# Side-chain replacements in a minibinder against a Rhodocyclales lipoprotein

The surface covered by the binder spanned short strands, exposed loops and part of a helix on an ABC-type transport auxiliary lipoprotein family protein from Rhodocyclales. All structures and binding outcomes here were predicted by a computer model, not measured.

Target sequence: MTRRISMRPLILSSALLMLAACSTPSPAPQLTQHDLGGSFPAGATRSPVPLRSLQVIAQPVVASTAMLYRERAQPTRRGVYASNRWAAPPSSMVEAALTRSLGLEGGARCRLQISLGEFIVEVEQGGAAQAVVSADAQLLRDAQQLVTQRSFDLRVPLQGSGPATGALALRTAVEQLAAQSAAWLDGDAARVCRS

Starting minibinder, 84 residues: QSEYEQLLEQQYRQFQQQLSSKKFKNDREAQYFYEQQLDRLLYLSYYYYNRDHDHDHYYYLDDEIFQYMQRFYQFFLRFRRRRQ

The two are predicted to dock like this:
Amino acid sequence: MTRRISMRPLILSSALLMLAACSTPSPAPQLTQHDLGGSFPAGATRSPVPLRSLQVIAQPVVASTAMLYRERAQPTRRGVYASNRWAAPPSSMVEAALTRSLGLEGGARCRLQISLGEFIVEVEQGGAAQAVVSADAQLLRDAQQLVTQRSFDLRVPLQGSGPATGALALRTAVEQLAAQSAAWLDGDAARVCRS
Amino acid sequence: QSEYEQLLEQQYRQFQQQLSSKKFKNDREAQYFYEQQLDRLLYLSYYYYNRDHDHDHYYYLDDEIFQYMQRFYQFFLRFRRRRQ
């Protein structure tokens, strides 16, 4: 039987150190980081009108590096993958991808602003899943003159399951966003932006 | 509950002070700072609800974190408008 009183200060100090070590967060487990891939975008689609700048801002729920998951049966609940995250915020990745695809021209009068409203994987009962990207785009001329605007809703089936397959499908959805943006900018409403 | 909400409120006040006092080179740098603060909010949500559980796959956003993410966003939008 240990001497309870004379050893309590040393035992309590050791126990407190042990409890503090156990109660503090361990170094983060290795997280798998994802992006939309290097050399994005293969098969780039250039903007038919010159763009001075391109900015993407995300709605708050899609603005962090959390990789999001939603079950279609519970459409108002958002899951977050515990061991996977984006290497950069979706706004930054989408902005970089669209900038490479559509291109920027110094001295242009028009600029593109995009509000990213959804950037998620949605899974159905039975395991089928799709990437969902929603965006609202505004074409602006000079300071703040709205030229035209459009909403996009891109849905791409996953080829498999899991966060890596979701990242590939989201990449494809962003490629579709780039292509559809270029087609939209080729329309008559954007003619005032042509040099 | 009360401790968690107090931590979220403290993060919001720190965010407001930091966003207002920091010198940003451009709007993109300010947006990146704002987005990093949202990551910190998600870490707090994880820490409070998930640190003591075996969460191999998912955790879910709670109502408090969602409301604070909206408050951060609205303050960031006000900040951007004032710089223009």

The binder's second helix ran from the target's Glu95, Ser91 and Pro89 to its Ala63–Thr65 loop. The binder loop that followed lay along the target's Arg77–Ala82, and the third helix covered the target's Ile57–Val61. Each mutant was built on the current lead, initially the starting design, and compared with it. All replacements were in the binder.

## Tyrosine 43 to phenylalanine, tyrosine 73 to histidine

Tyr43, in the second helix, grazed the target's Pro25. Tyr73, in the third, lay against the target's Gln59 and Pro60 and hydrogen-bonded to Gln59. The pair was predicted to destabilize the complex greatly and was dropped.

Phe43 settled against Pro25, but His73 kept only Pro60, and binder Leu38 and Phe76 lost their contacts. The smaller histidine ring may have fallen short of Gln59.

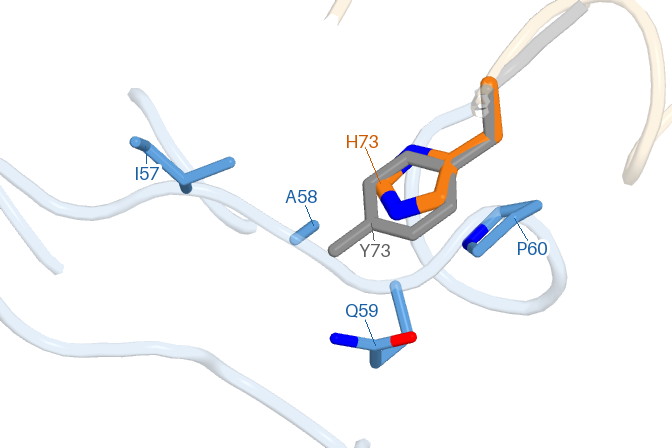
Tyrosine 73 to histidine near target Ile57–Pro60, with the old side chain gray, the new one orange and target residues blue. Throughout, dashed lines are the polar contacts of just the one model drawn; the text follows the consensus of the predictions, so the two can differ.

## Glutamate 35 to valine, aspartate 39 to asparagine, arginine 80 to threonine

In the second helix, Glu35 rested on the target's Pro89 and hydrogen-bonded to its Ser91, while Asp39 touched the target's Ser64 and Thr65 and hydrogen-bonded to Thr65. Arg80, in the third, skimmed the target's Gln55 and Ile57. By the model, this mutant was far less likely to bind.

Asn39 kept the hydrogen bonds without the packing, and Thr80 made no lasting contact. Val35 retained Pro89 but could not bond to Ser91, and binder Gln31 also let go, suggesting that a shared polar anchor had loosened.

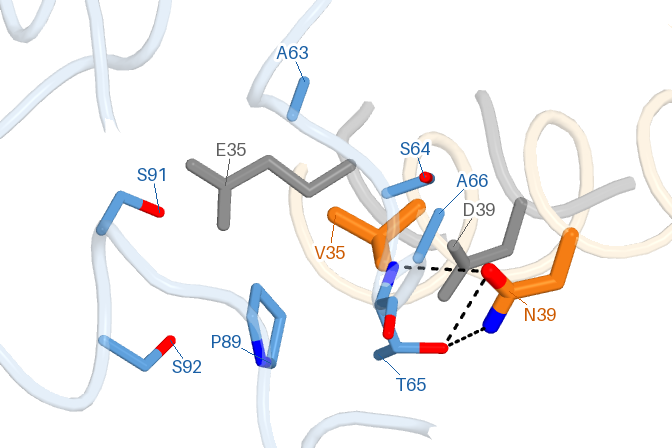
Aspartate 39 to asparagine and glutamate 35 to valine, near target Ser64, Thr65, Pro89 and Ser91.

## Tyrosine 43 to phenylalanine, leucine 77 to lysine

Tyr43 only brushed the target's Pro25, as third-helix Leu77 did the target's Ile57. The model predicted a much less stable complex.

Phe43 now met the target's Arg85, Lys77 had no steady partner, and binder Phe76 left Ile57. A charge beside that hydrophobic contact may have disturbed it.

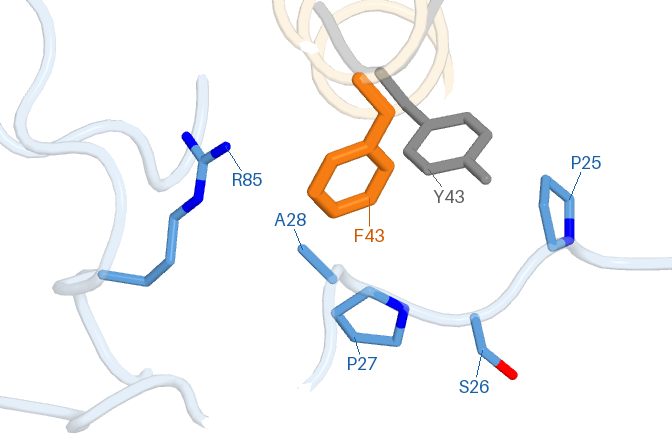
Tyrosine 43 to phenylalanine, with target Pro25–Ala28 and Arg85.

## Aspartate 39 to leucine, histidine 57 to leucine, tyrosine 60 to leucine

Asp39 hydrogen-bonded to the target's Thr65. In the loop, His57 paired its backbone with the target's Ala82, and Tyr60 covered the target's Arg77–Gly79, hydrogen-bonding to Arg77. Together the leucines were predicted to be strongly destabilizing.

Leu39 kept only Ser64, Leu57 lost the backbone pairing, and Leu60 made no steady contact. Nonpolar side chains probably suited the polar Thr65 and Arg77 sites poorly.

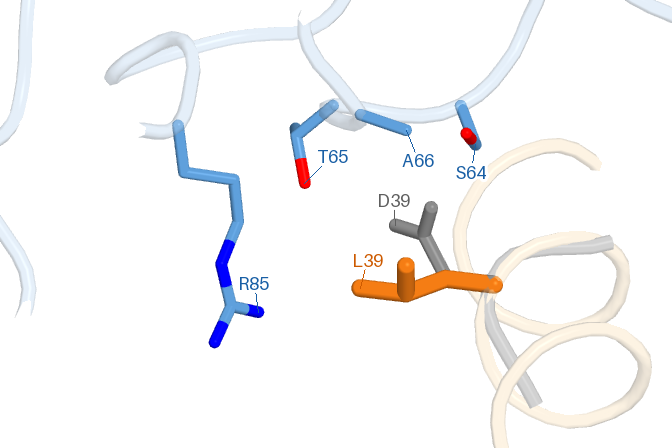
Aspartate 39 to leucine, with target Ser64–Ala66 and Arg85.

## Glutamate 35 to tyrosine, tyrosine 47 to leucine, glutamine 70 to valine

Glu35 engaged the target's Pro89 and Ser91. Tyr47, farther along the same helix, leaned on the target's Pro25, and third-helix Gln70 grazed its Pro60. Binding became far less likely in the model, and the starting design remained the current lead.

The mutant could not be placed reliably, so there were no contacts to explain the result. A bulky ring at 35 may have fitted badly beside Ser91.

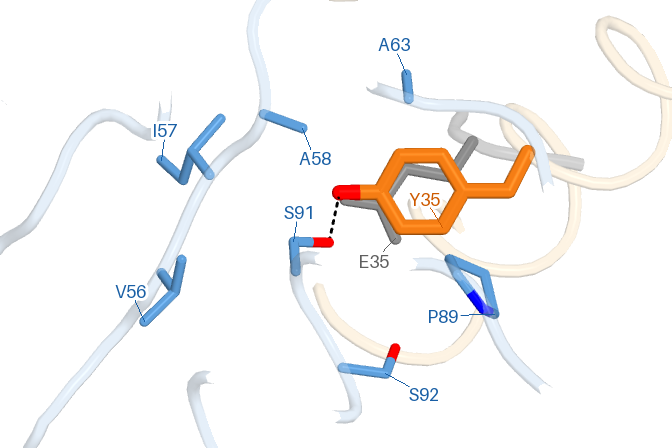
Glutamate 35 to tyrosine, near target Ile57, Ala63, Pro89 and Ser91.

## Tyrosine 43 to phenylalanine, tyrosine 59 to phenylalanine, phenylalanine 66 to isoleucine

Tyr43 lay at the margin, by the target's Pro25. Loop residue Tyr59 paired backbones with the target's Val80 and touched Val80 and Ala82, while third-helix Phe66 covered the target's Val61. These replacements were predicted to stabilize the complex, and all were carried forward into a new current lead.

Phe59 and Ile66 preserved the old contacts, and Phe43 had no steady partner. Binder Leu42 gained the target's Ala66 and Val80, and Tyr73 gained its Ile57, although Tyr60 and Met69 lost some packing. The helices may have seated better on these hydrophobic residues, but no single replacement could be credited.

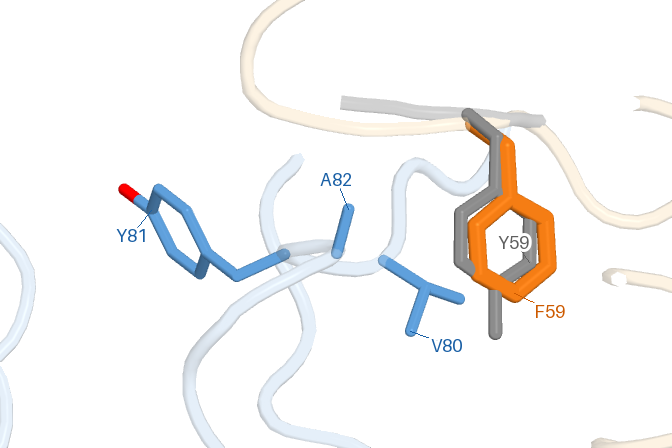
Tyrosine 59 to phenylalanine beside target Val80–Ala82.

## Tyrosine 46 to glutamate, tyrosine 58 to proline

Tyr46, in the second helix, skimmed the target's Pro29 and Ala82, and loop residue Tyr58 rested on the target's Tyr69. The model found this mutant more likely to bind, and it became the current lead with both replacements.

Glu46 lightly touched the target's Arg85, and Pro58 only grazed Tyr69. Binder Tyr32 regained the target's Pro89, while Leu42 lost Val80 and His57 lost its backbone pairing. These contacts did not clearly explain the gain. Proline may have stiffened the loop, or glutamate may have complemented the arginine's charge.

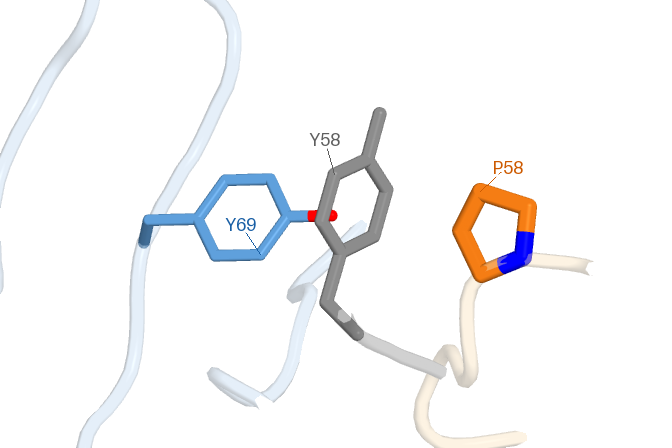
Tyrosine 58 to proline beside target Tyr69, with the old binder laid onto the new pose.

## Leucine 38 to glutamate, phenylalanine 59 to leucine

Second-helix Leu38 sat on the target's Ala63, and Phe59 held its Val80 by backbone and side chain. A large destabilization was predicted, so neither replacement was kept.

Leu59 maintained its hold, but Glu38 made only glancing contacts, the binder shifted, and its Tyr32 left Pro89. A carboxylate was probably a poor partner for alanine's methyl group.

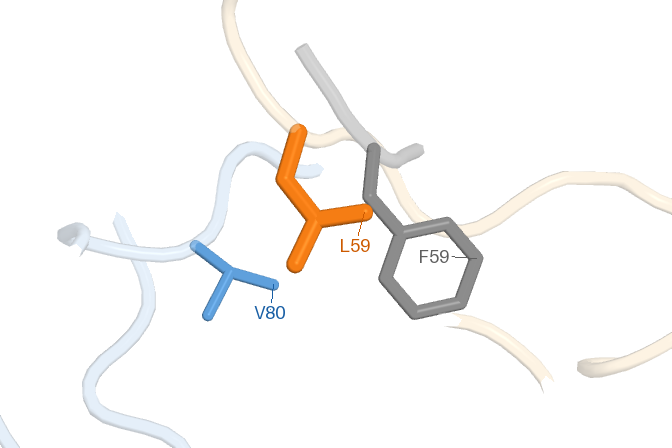
Phenylalanine 59 to leucine beside target Val80.

## Glutamate 35 to aspartate, isoleucine 66 to valine, methionine 69 to valine

Glu35 bonded to the target's Ser91. In the third helix, Ile66 touched the target's Val61, and Met69 brushed its Pro60 and Val61. By the model, the chance of binding fell sharply.

No trustworthy arrangement of the complex emerged. Each replacement shortened a side chain, so lost reach was a plausible but unconfirmed cause.

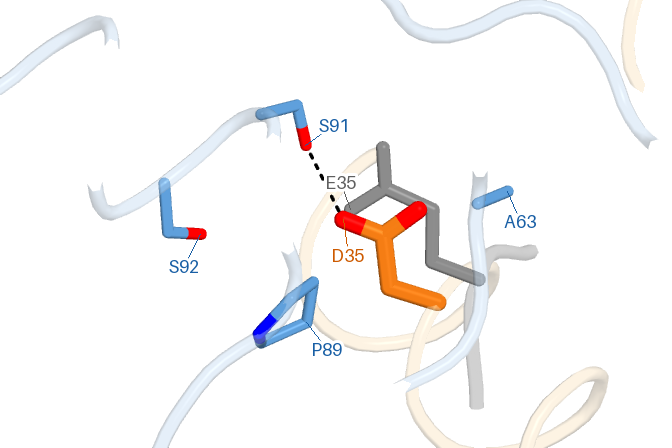
Glutamate 35 to aspartate, with target Ala63, Pro89, Ser91 and Ser92.

## Phenylalanine 59 to tyrosine, tyrosine 73 to lysine

Phe59 lay on the target's Val80, while Tyr73 spanned its Ile57, Gln59 and Pro60. The replacements were predicted to destabilize the complex severely.

The restored Tyr59 made the same contacts as phenylalanine. Lys73 still hydrogen-bonded to Gln59 but packed only against Pro60. The binder moved, and its Gln31, Tyr32 and Leu61 each lost contact area. Tyrosine's broad ring therefore seemed to matter at 73, beyond its hydrogen bond.

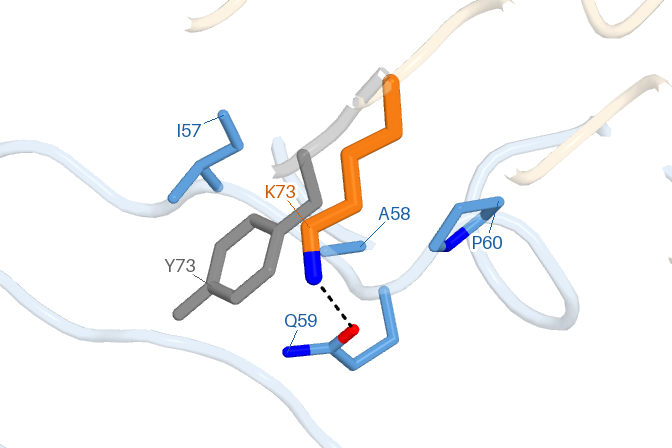
Tyrosine 73 to lysine near target Ile57–Pro60.

## Leucine 42 to phenylalanine, leucine 61 to tyrosine, tyrosine 73 to histidine

Second-helix Leu42 touched the target's Ala66. Loop residue Leu61 paired backbones with the target's Arg78 and lay against Arg78 and Val80, while Tyr73 covered its Ile57, Gln59 and Pro60. This mutant was less likely to bind, by the model.

Phe42 added Val80, and Tyr61 added the target's Leu68 and a hydrogen bond to its Ser64. His73 again kept only Pro60, a loss that may have outweighed those gains.

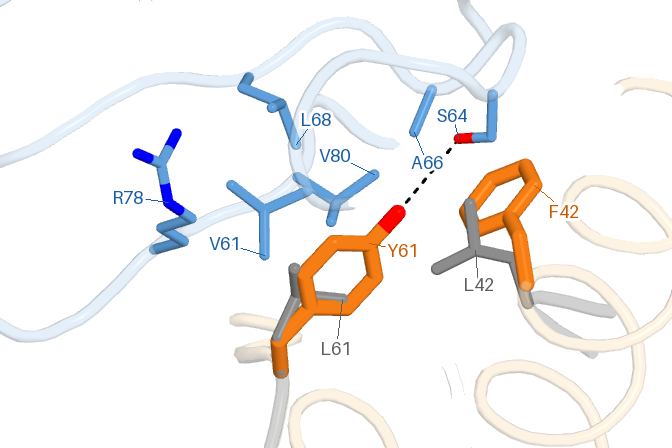
Leucine 61 to tyrosine and leucine 42 to phenylalanine, near target Ser64, Ala66, Leu68, Arg78 and Val80.

## Leucine 42 to phenylalanine, phenylalanine 43 to glutamine, leucine 77 to phenylalanine

Leu42 met the target's Ala66, Phe43 had no regular partner, and Leu77 grazed the target's Ile57. The predicted complex was less stable than that of the current lead.

Phe42 extended to the target's Val80 and Arg85, while Gln43 and Phe77 made no lasting contact. Binder Tyr73 stopped packing against Gln59, perhaps because the added bulk altered how the helices sat.

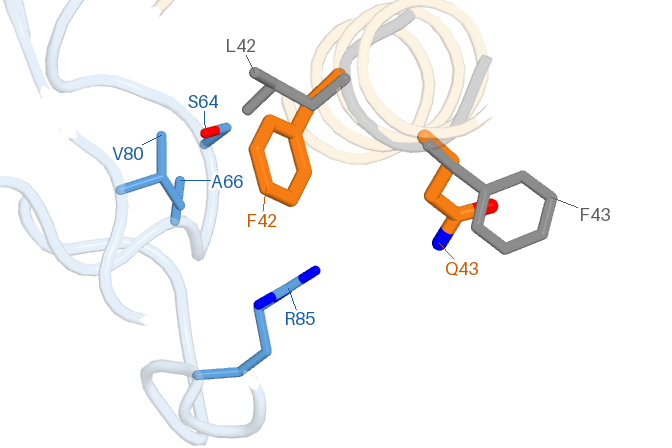
Leucine 42 to phenylalanine and phenylalanine 43 to glutamine, with target Ser64, Ala66, Val80 and Arg85.

## Isoleucine 66 to alanine, methionine 69 to aspartate

Ile66 rested on the target's Val61, with Met69 at the edge of its Pro60 and Val61. The model rated the mutant much less likely to bind.

It found no dependable position for the binder. Removing hydrophobic bulk and adding a charge probably left this nonpolar patch poorly covered.

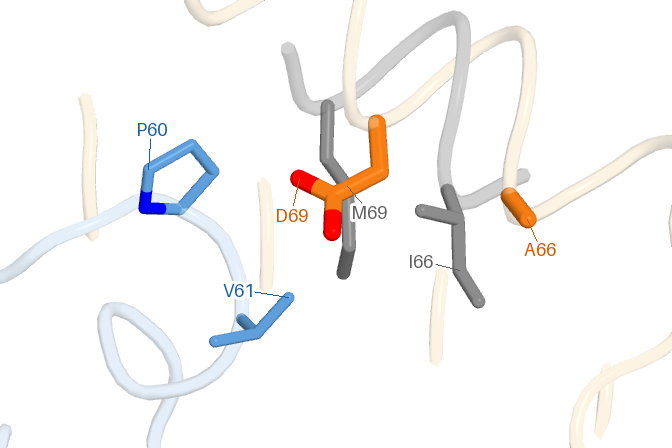
Methionine 69 to aspartate and isoleucine 66 to alanine, beside target Pro60 and Val61.

## Glutamate 35 to methionine, leucine 38 to methionine, glutamate 46 to aspartate

Glu35 engaged the target's Pro89 and Ser91, Leu38 its Ala63, and Glu46, lightly, its Arg85. The combination was predicted to destabilize the complex heavily.

Asp46 formed a salt bridge with Arg85, and Met38 added Ser64. Met35, however, kept Pro89 without the Ser91 bond, and binder Gln31 lost Ile57 and Ser91, much as it had with valine at 35. New contacts elsewhere apparently could not compensate for that polar anchor.

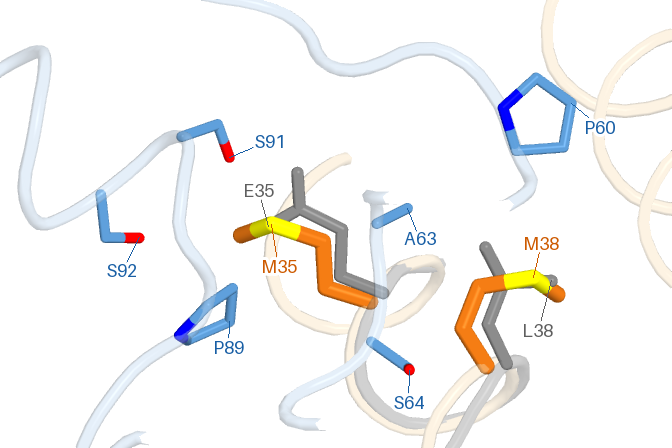
Glutamate 35 to methionine and leucine 38 to methionine, near target Ala63, Ser64, Pro89 and Ser91.

## Glutamate 46 to proline, tyrosine 60 to phenylalanine, arginine 80 to glycine

Glu46 brushed the target's Arg85 and Arg80 its Ile57, while Tyr60 covered the target's Arg77–Gly79 and hydrogen-bonded to Arg77. The modelled likelihood of binding declined.

Pro46 and Gly80 lacked steady partners, and the binder shifted. Phe60 gained the target's Tyr69 but lost Arg78 and, lacking a hydroxyl, the hydrogen bond. That loss may have contributed, as may the tendency of proline and glycine to weaken helices.

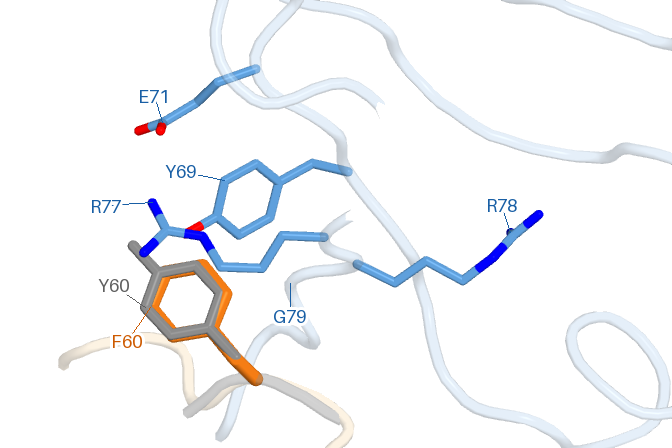
Tyrosine 60 to phenylalanine, with target Tyr69, Glu71 and Arg77–Gly79.

## Leucine 42 to phenylalanine, glutamine 70 to lysine

Leu42 sat against the target's Ala66, and Gln70 skimmed its Pro60. The pair was predicted to destabilize the complex.

Phe42 again reached Val80, binder Phe43 met Arg85, and Lys70 remained peripheral. With nothing visibly lost, the contacts left the result unexplained. Every mutant carrying Phe42 had fared worse, though it was never tested alone.

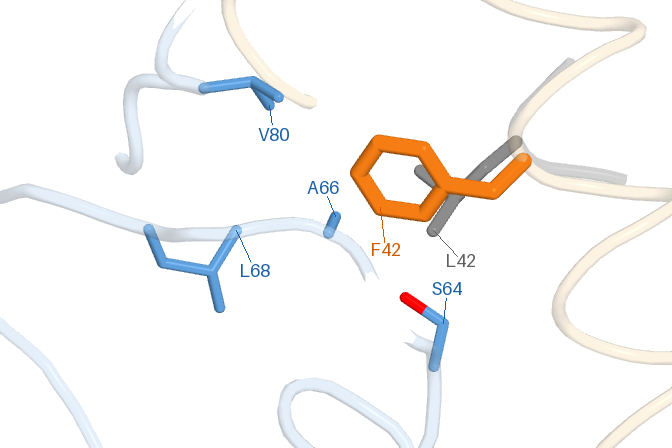
Leucine 42 to phenylalanine, with target Ser64, Ala66, Leu68 and Val80.

## Arginine 28 to lysine, asparagine 50 to phenylalanine, leucine 61 to serine

In the second helix, Arg28 formed a salt bridge with the target's Glu95, and Asn50 had no steady partner. Leu61 lay against the target's Arg78 and Val80. By the model, this mutant was far less likely to bind.

Lys28 kept the salt bridge, and Phe50 grazed the target's Ala82. Ser61 retained the backbone pairing but no packing, while binder Tyr60 lost its Arg77 bond and Ile66 left Val61. Serine was probably too small and polar to support this cluster.

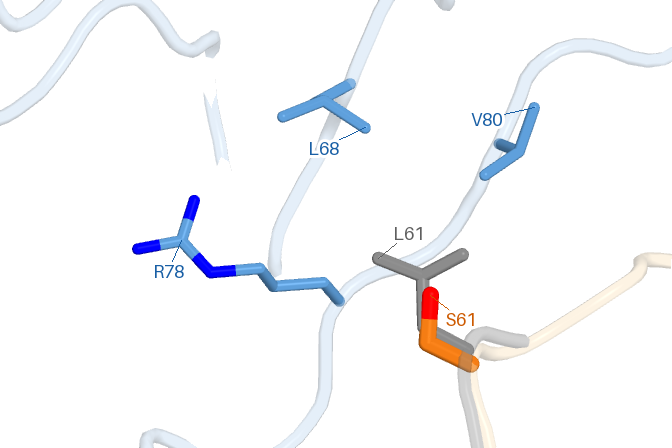
Leucine 61 to serine, with target Leu68, Arg78 and Val80.

## The resulting design

The best design overall combined Phe43, Glu46, Pro58, Phe59 and Ile66. The model placed it confidently and found it far more likely to bind than the starting design.

Final sequence: QSEYEQLLEQQYRQFQQQLSSKKFKNDREAQYFYEQQLDRLLFLSEYYYNRDHDHDHPFYLDDEIIQYMQRFYQFFLRFRRRRQ

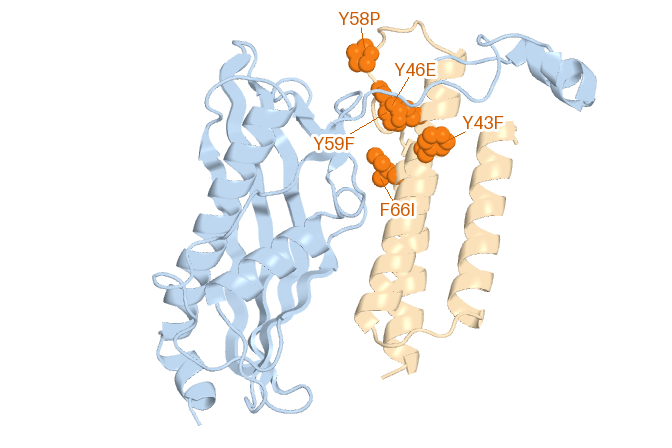
The final complex, with the target pale blue, the binder pale orange and side chains that differ from the start as orange spheres.

## What the predictions favored on this target

Because replacements came in groups, these preferences were inferred. On the binder's second helix, the predictions favored a positive charge at 28 facing the target's Glu95, Gln31 and Glu35 bonding to its Ser91, Tyr32 on its Pro89, and Asp39 bonding to its Thr65. Leucines at 38 and 42 suited the target's Ala63 and Ala66.

In the binder's loop, they favored backbone pairing from 59 and 61 to the target's Val80 and Arg78, backed by hydrophobic side chains, with Tyr60 bonding to the target's Arg77. On the third helix, they favored Ile66 over the target's Val61, Tyr73 across its Ile57, Gln59 and Pro60, and Phe76 on its Ile57.

The predictions argued against replacing Glu35 or Tyr73, shrinking Leu61 or Ile66, enlarging Leu42, and putting charges at 38, 69 or 77 beside nonpolar target residues. The favored mutants kept the central hydrogen bonds and hydrophobic cover, and extra contacts alone did not make binding more likely in the model.